The target was prefoldin subunit beta from an unclassified Cenarchaeum.

Target sequence: MSQKIPPWLAEKIKAYQQTQTNMQNIQMQLQRIELDTQNTKKALEILEKTPDDRAVYKEAGSIMVQSDKTTLKDYLEEEQELLKTQVAVLTKQSKRIEDTLREQEAGINQAIQGGAMNPGS

Starting minibinder sequence: MNPIEVLQKMIELNRADEVAVEKYEKSDDPEEIRQLLQQLVTLMDQLEEMRQIIRAAFREVRARF

Here is the predicted structure of the unmutated complex.
Amino acid sequence: MSQKIPPWLAEKIKAYQQTQTNMQNIQMQLQRIELDTQNTKKALEILEKTPDDRAVYKEAGSIMVQSDKTTLKDYLEEEQELLKTQVAVLTKQSKRIEDTLREQEAGINQAIQGGAMNPGS
Amino acid sequence: MNPIEVLQKMIELNRADEVAVEKYEKSDDPEEIRQLLQQLVTLMDQLEEMRQIIRAAFREVRARF
Repeated sequence: MSQKIPPWLAEKIKAYQQTQTNMQNIQMQLQRIELDTQNTKKALEILEKTPDDRAVYKEAGSIMVQSDKTTLKDYLEEEQELLKTQVAVLTKQSKRIEDTLREQEAGINQAIQGGAMNPGS
Repeated sequence: MNPIEVLQKMIELNRADEVAVEKYEKSDDPEEIRQLLQQLVTLMDQLEEMRQIIRAAFREVRARF
């Protein structure tokens, strides 16, 4: 038997690398959404303590648009619900990908320990 | 290391592994292949640890809010 790495092991390693990249992308998305969630929650807490008759402003790209407490609260609550949904979806997906990574890692380790590098010993 | 730095390190490590795998596919030297596979095992352990650090960071933030 050759000391050469079998093509099937090389394909397992490449599949693992792609799955790890997918996990990295999901974890980056989750980090961004978690920051947005914290900022939205802080904004709602500050807004709740703001007098009802005070002018408030919503950031719209490079400008600030005047609004009112009720309108801005509704906007931020809708954003909060969207972010919660996105976190739930991505967290579930992340869990499935982690399970796949663990299976792939176990398969690669078993192949290495099972003598893929030393077949016929 | 904060979660963003961990994510950046994970990306760097996975890309380095892609280069190493390309190299080992072209190798006929059994010792070189053994060393590259050992590096892969070490890398998989490091990446798993980093994924767990990021997952723990998410749990901590959610518990606060």

All structures and binding outcomes here were predicted by a model; none was measured in an assay.

Alanine in place of the binder's Ile4, with asparagine in place of Phe65, seemed to enhance predicted affinity. Position 4 only grazed target Gln31 with either side chain. At the binder's tail, Phe65 had rested against target Gln38 and formed a backbone hydrogen bond with Lys41, whereas asparagine merely brushed target Glu34 and Lys41. Binder Leu7 gained contact with target Gln31, but other contacts lapsed, leaving the improvement unexplained. Both replacements were carried forward.

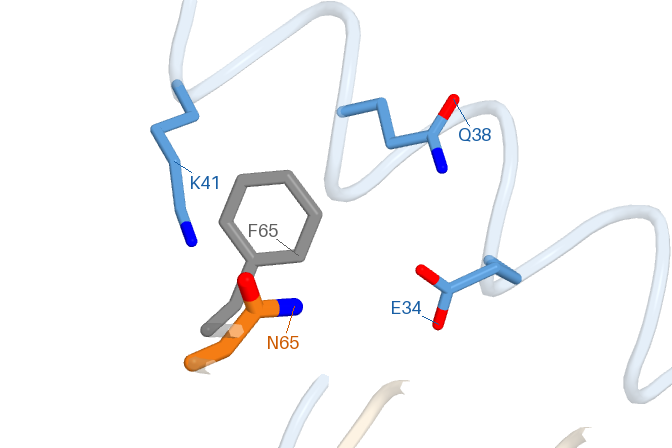
Asparagine (orange) in place of binder Phe65 (gray), with target Glu34, Gln38 and Lys41 (blue). The close-ups each come from a single predicted structure, whose polar contacts are dashed; the text follows the consensus of the predictions, so the two can differ.

The candidate with lysine in place of Met44 and isoleucine in place of Phe58 was one to drop, predicted to bind far worse than the best design so far. On the binder's second helix, Met44 had nestled against target Tyr16, Glu105 and Ile108, and Phe58 against target Leu30 and Gln31. The candidate could not be placed reliably. Burying a charge at 44 may have been costly, as may losing the ring at 58.

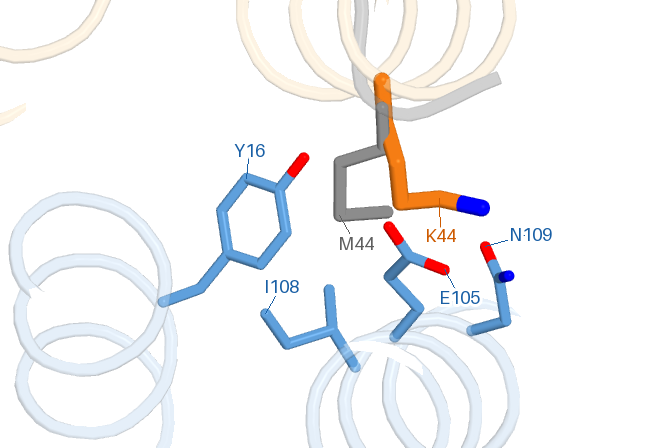
Lysine in place of binder Met44, overlaid on the earlier pose beside target Tyr16, Glu105 and Ile108.

As far as modelled binding went, tryptophan in place of Gln38 with alanine in place of Met44 was highly detrimental. Binder Gln38 had made no lasting contact with the target. No dependable complex emerged, but alanine was probably too short to fill the space methionine had occupied.

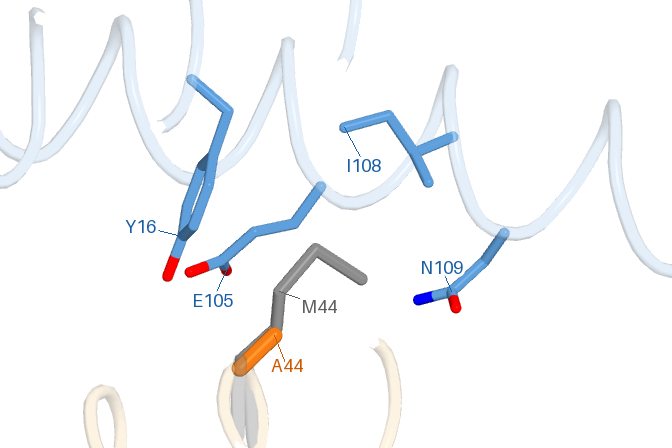
Alanine in place of binder Met44, overlaid on the earlier pose beside target Tyr16, Glu105 and Ile108.

For serine in place of Leu7 and tyrosine in place of Asn14, the model reported severely impaired binding. On the binder's first helix, Leu7 had lain against target Gln27, Met28 and Gln31, while Asn14 had hydrogen-bonded to target Gln24. The new arrangement was uncertain. Serine plausibly gave up nonpolar contact, and tyrosine may have been too bulky for asparagine's site.

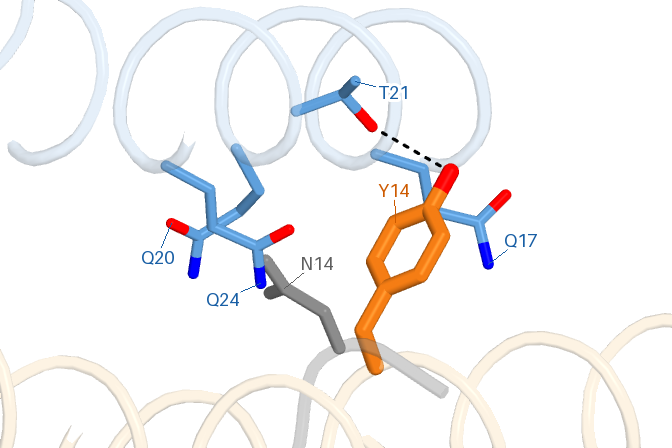
Tyrosine in place of binder Asn14, with target Gln17, Gln20, Thr21 and Gln24.

Introducing aspartate in place of Val21 and proline in place of Leu40 sharply decreased predicted affinity. Val21 had touched target Lys14 and Gln17, and Leu40 had met target Ile13. The model found no convincing fit. Proline tends to break helices and aspartate resists burial, so either could have been responsible.

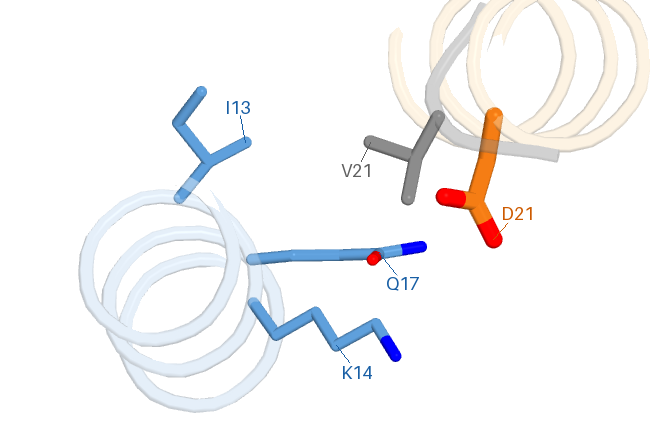
Aspartate in place of binder Val21, overlaid on the earlier pose beside target Ile13, Lys14 and Gln17.

With the best design so far as the baseline, alanine in place of Glu25 and arginine in place of Met44 greatly lowered computed affinity. Alanine could not keep Glu25's salt bridge to target Lys14, and arginine brought a charge to the position facing target Tyr16 and Ile108. Both were plausible liabilities, though the binder's placement remained unresolved.

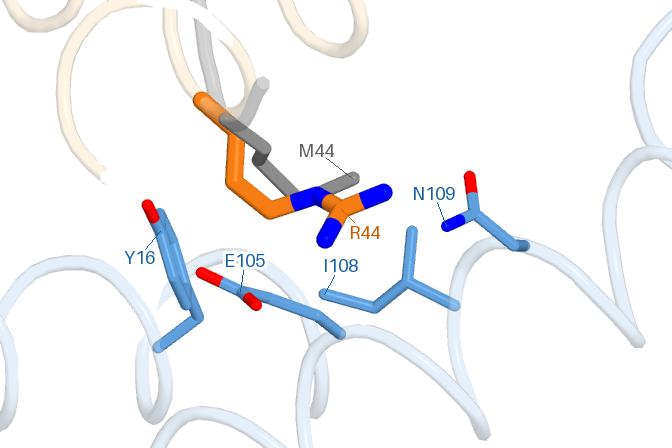
Arginine in place of binder Met44, overlaid on the earlier pose beside target Tyr16, Glu105 and Ile108.

Lysine in place of Asp17, with tyrosine in place of Val61, seemed to diminish predicted affinity drastically. Asp17 had only skimmed target Gln17, and Val61 had leaned on target Glu34. These modest contacts did not explain so large a loss, and there was no trustworthy new pose to inspect.

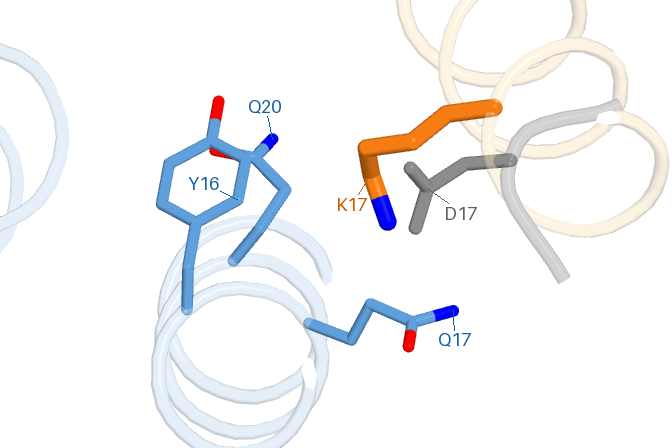
Lysine in place of binder Asp17, with target Tyr16, Gln17 and Gln20.

The candidate with leucine in place of Tyr24 and methionine in place of Ile54 was a keeper, predicted to bind far better. Tyr24 had contacted target Ile5 and Ile13, while leucine met only Ile5. Methionine lay against target Gln27, as isoleucine had. Compact leucine may have suited the target's nonpolar loop residue, or flexible methionine may have settled more easily, but the contacts alone did not account for the gain. This became the best design so far.

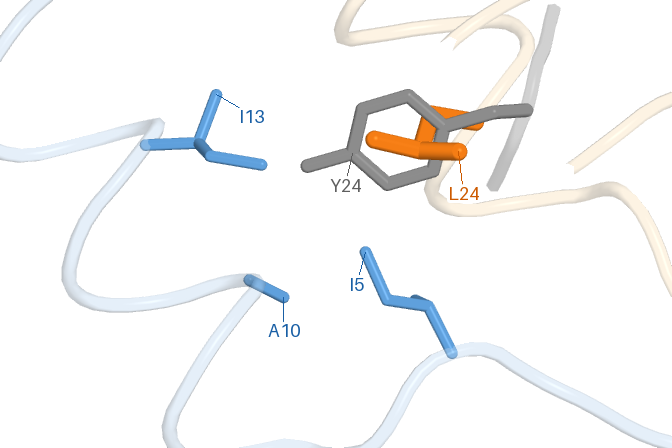
Leucine in place of binder Tyr24, with target Ile5, Ala10 and Ile13.

For predicted binding, isoleucine in place of Asp17 with lysine in place of Arg62 was beneficial. Where aspartate had hardly reached target Tyr16 and Gln17, isoleucine packed against both, and nearby binder Asn14 gained a hydrogen bond to the backbone of target Gln17. Lysine gave up Arg62's salt bridge with target Glu34. Nonpolar packing at 17 was thus the likelier source of the gain, although it was not tested alone. Both replacements were carried forward.

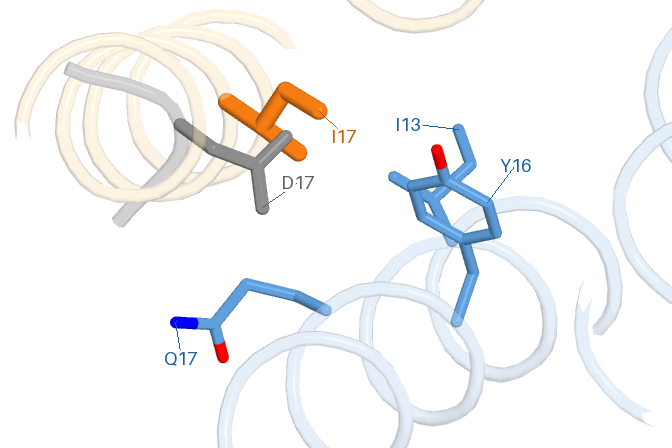
Isoleucine in place of binder Asp17, with target Ile13, Tyr16 and Gln17.

The model's verdict on glutamine in place of both Asn14 and Met54 was impaired binding. At 14, the longer amide kept the hydrogen bond to target Thr21 but lost the one to the backbone of target Gln17. At 54, glutamine scarcely reached target Gln27, against which methionine had packed. Either loss could have mattered.

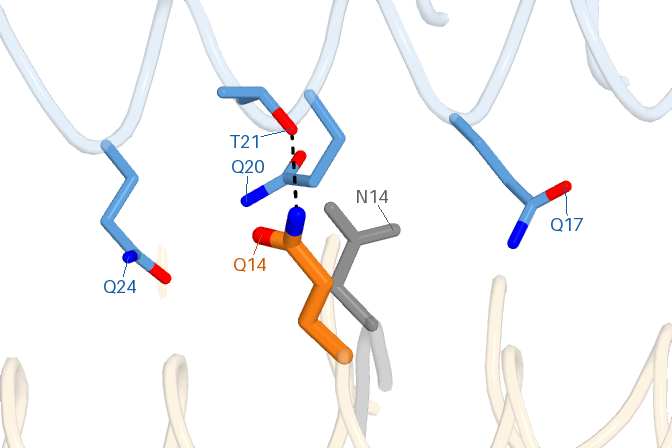
Glutamine in place of binder Asn14, with target Gln17, Gln20, Thr21 and Gln24.

Introducing glutamine in place of Asn14 alongside isoleucine in place of Val61 decreased expected affinity. This time glutamine kept both hydrogen bonds, and position 61 still touched target Glu34. In both candidates with glutamine at 14, however, binder Ile17 lost target Tyr16 and binder Leu7 lost target Gln24, suggesting that the extra length nudged the first helix.

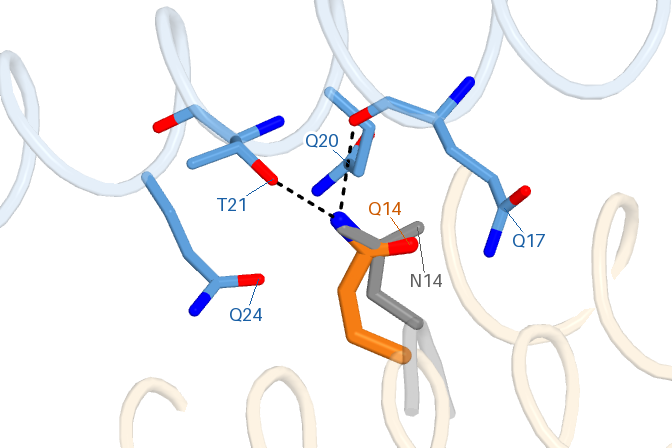
Glutamine in place of binder Asn14, beside target Gln17, Gln20, Thr21 and Gln24.

Relative to the best design so far, lysine in place of both Ile17 and Leu40 lowered predicted affinity steeply. The old side chains had covered target Ile13, Tyr16 and Gln17. The binder now sat differently, with its Lys40 hydrogen-bonded to target Gln27 and Gln31 and its Lys17 just brushing target Met23 and Gln24. The original, largely nonpolar patch probably could not accommodate the charges.

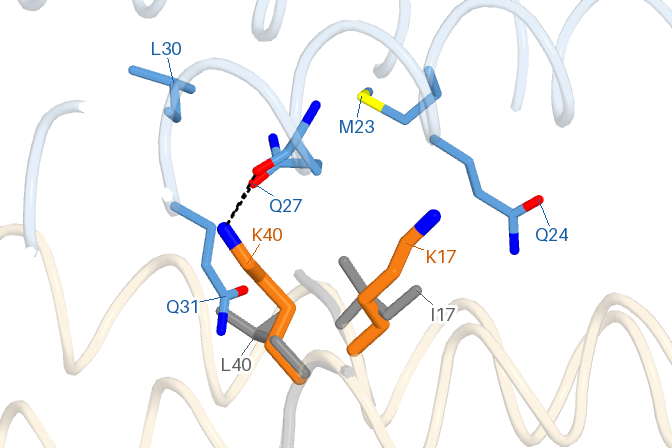
Lysine in place of binder Leu40 and Ile17, with the old binder overlaid on the new pose near target Met23, Gln24, Gln27 and Gln31.

Lysine in place of Leu37, with phenylalanine in place of Met44, seemed to diminish modelled affinity. Lysine still met target Ile112, and phenylalanine kept methionine's partners. The loss was milder than in candidates with alanine or a charge at 44, consistent with a preference for nonpolar bulk there. The rigid ring or the charge beside target Ile112 might have caused the shortfall.

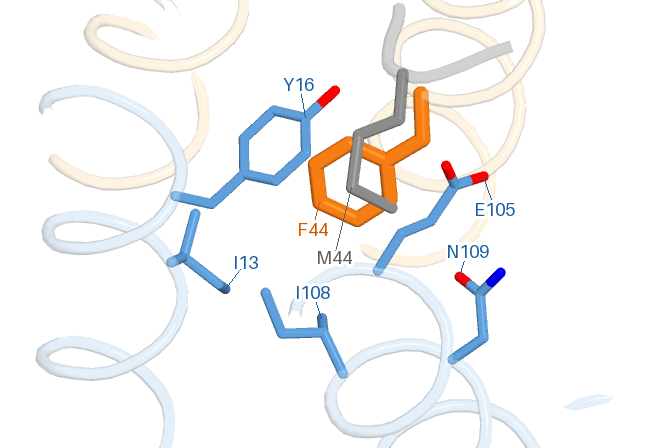
Phenylalanine in place of binder Met44, with target Ile13, Tyr16, Glu105 and Ile108.

The candidate with serine in place of Asp28 and lysine in place of Leu47 was dropped, being predicted to bind worse. Asp28, in the binder's connecting loop, had touched target Ser2, while serine found no stable partner. Leu47 had sat against target Tyr16 and Gln20, but lysine paired with target Glu79 in a different pose. That salt bridge apparently did not make up for the original packing.

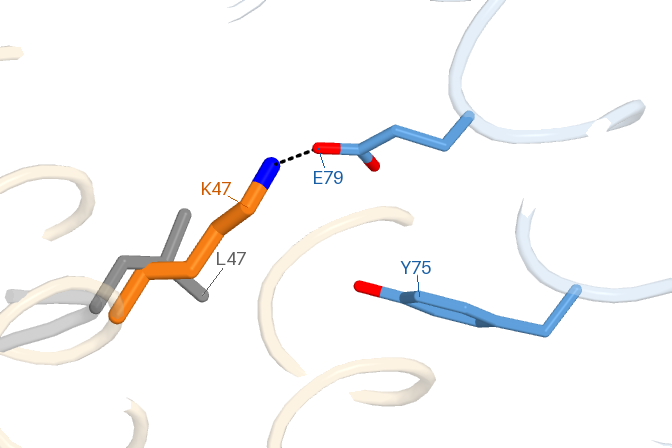
Lysine in place of binder Leu47, with the old binder overlaid on the new pose near target Tyr75 and Glu79.

As far as computed binding went, valine in place of Pro3 with glutamate in place of Arg55 was roughly neutral. Valine traded a backbone hydrogen bond with target Gln31 for packing against it. Glutamate lost Arg55's salt bridge to target Glu98 but also removed a positive charge from beside target Arg102, so the effects may have cancelled. Neither replacement was kept.

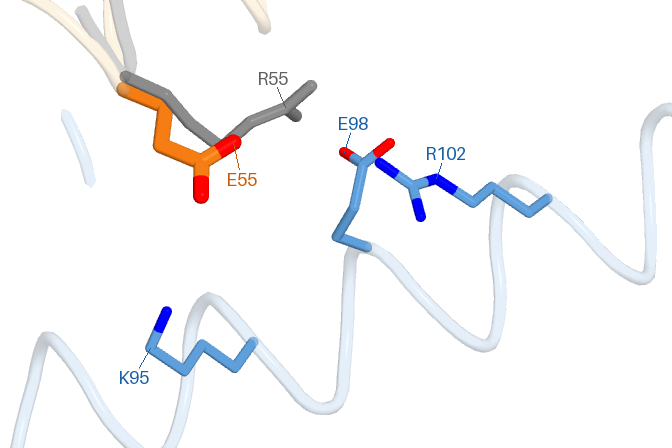
Glutamate in place of binder Arg55, with target Lys95, Glu98 and Arg102.

For glutamate in place of Met44 and histidine in place of Arg51, the model indicated heavily impaired binding. Arg51 had formed salt bridges with target Glu98 and Glu105, hydrogen-bonded to target Gln20, and lain along target Met23 and Leu101. No reliable pose resulted. Shorter, mostly neutral histidine was unlikely to do all those jobs, and glutamate at 44 may have repelled target Glu105.

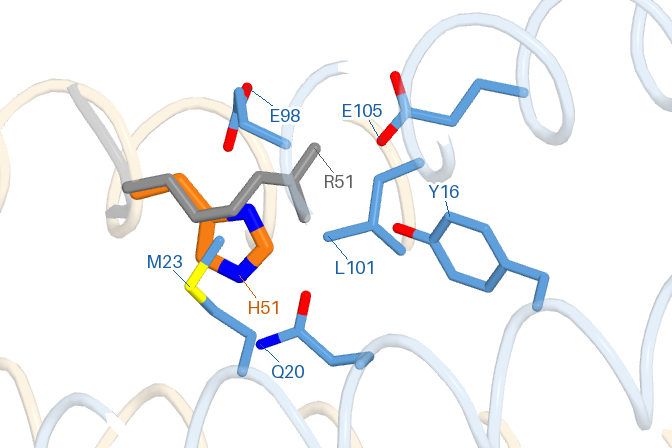
Histidine in place of binder Arg51, overlaid on the earlier pose beside target Gln20, Met23, Glu98, Leu101 and Glu105.

The best design overall carried Ala4, Ile17, Leu24, Met54, Lys62 and Asn65. It was predicted to bind far better than the starting design, with a confidently modelled interface.

Final sequence: MNPAEVLQKMIELNRAIEVAVEKLEKSDDPEEIRQLLQQLVTLMDQLEEMRQIMRAAFREVKARN

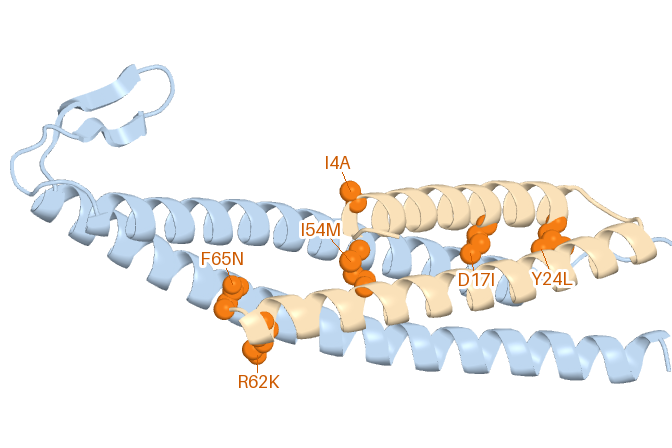
The whole final complex, with the target pale blue, the binder pale orange and the side chains that differ from the start as orange spheres.

The predictions favored a nonpolar binder face against target Ile5, Ile13, Tyr16, Ile108 and Ile112. The binder supplied it with Ile17, Val21 and Leu24 on one helix and Leu37, Leu40, Met44 and Leu47 on the other, while its Leu7 and Met54 extended the packing to target Met28 and Gln27. The favored polar residues were a short amide, binder Asn14, bonded to target Gln17 and Thr21, and well-placed charges: binder Arg51 with target Glu98 and Glu105, and binder Glu25 with target Lys14. Binder positions 3, 4, 55, 62 and 65 appeared more forgiving.

Replacements always came in pairs, so preferences at single positions remained inferences. Within that limit, the predictions argued against charges on the nonpolar face, a small or aromatic side chain at 44, anything larger than asparagine at 14, polar residues at 7 or 54, and proline within the second helix. Every candidate that gave up Met44 was predicted to bind worse.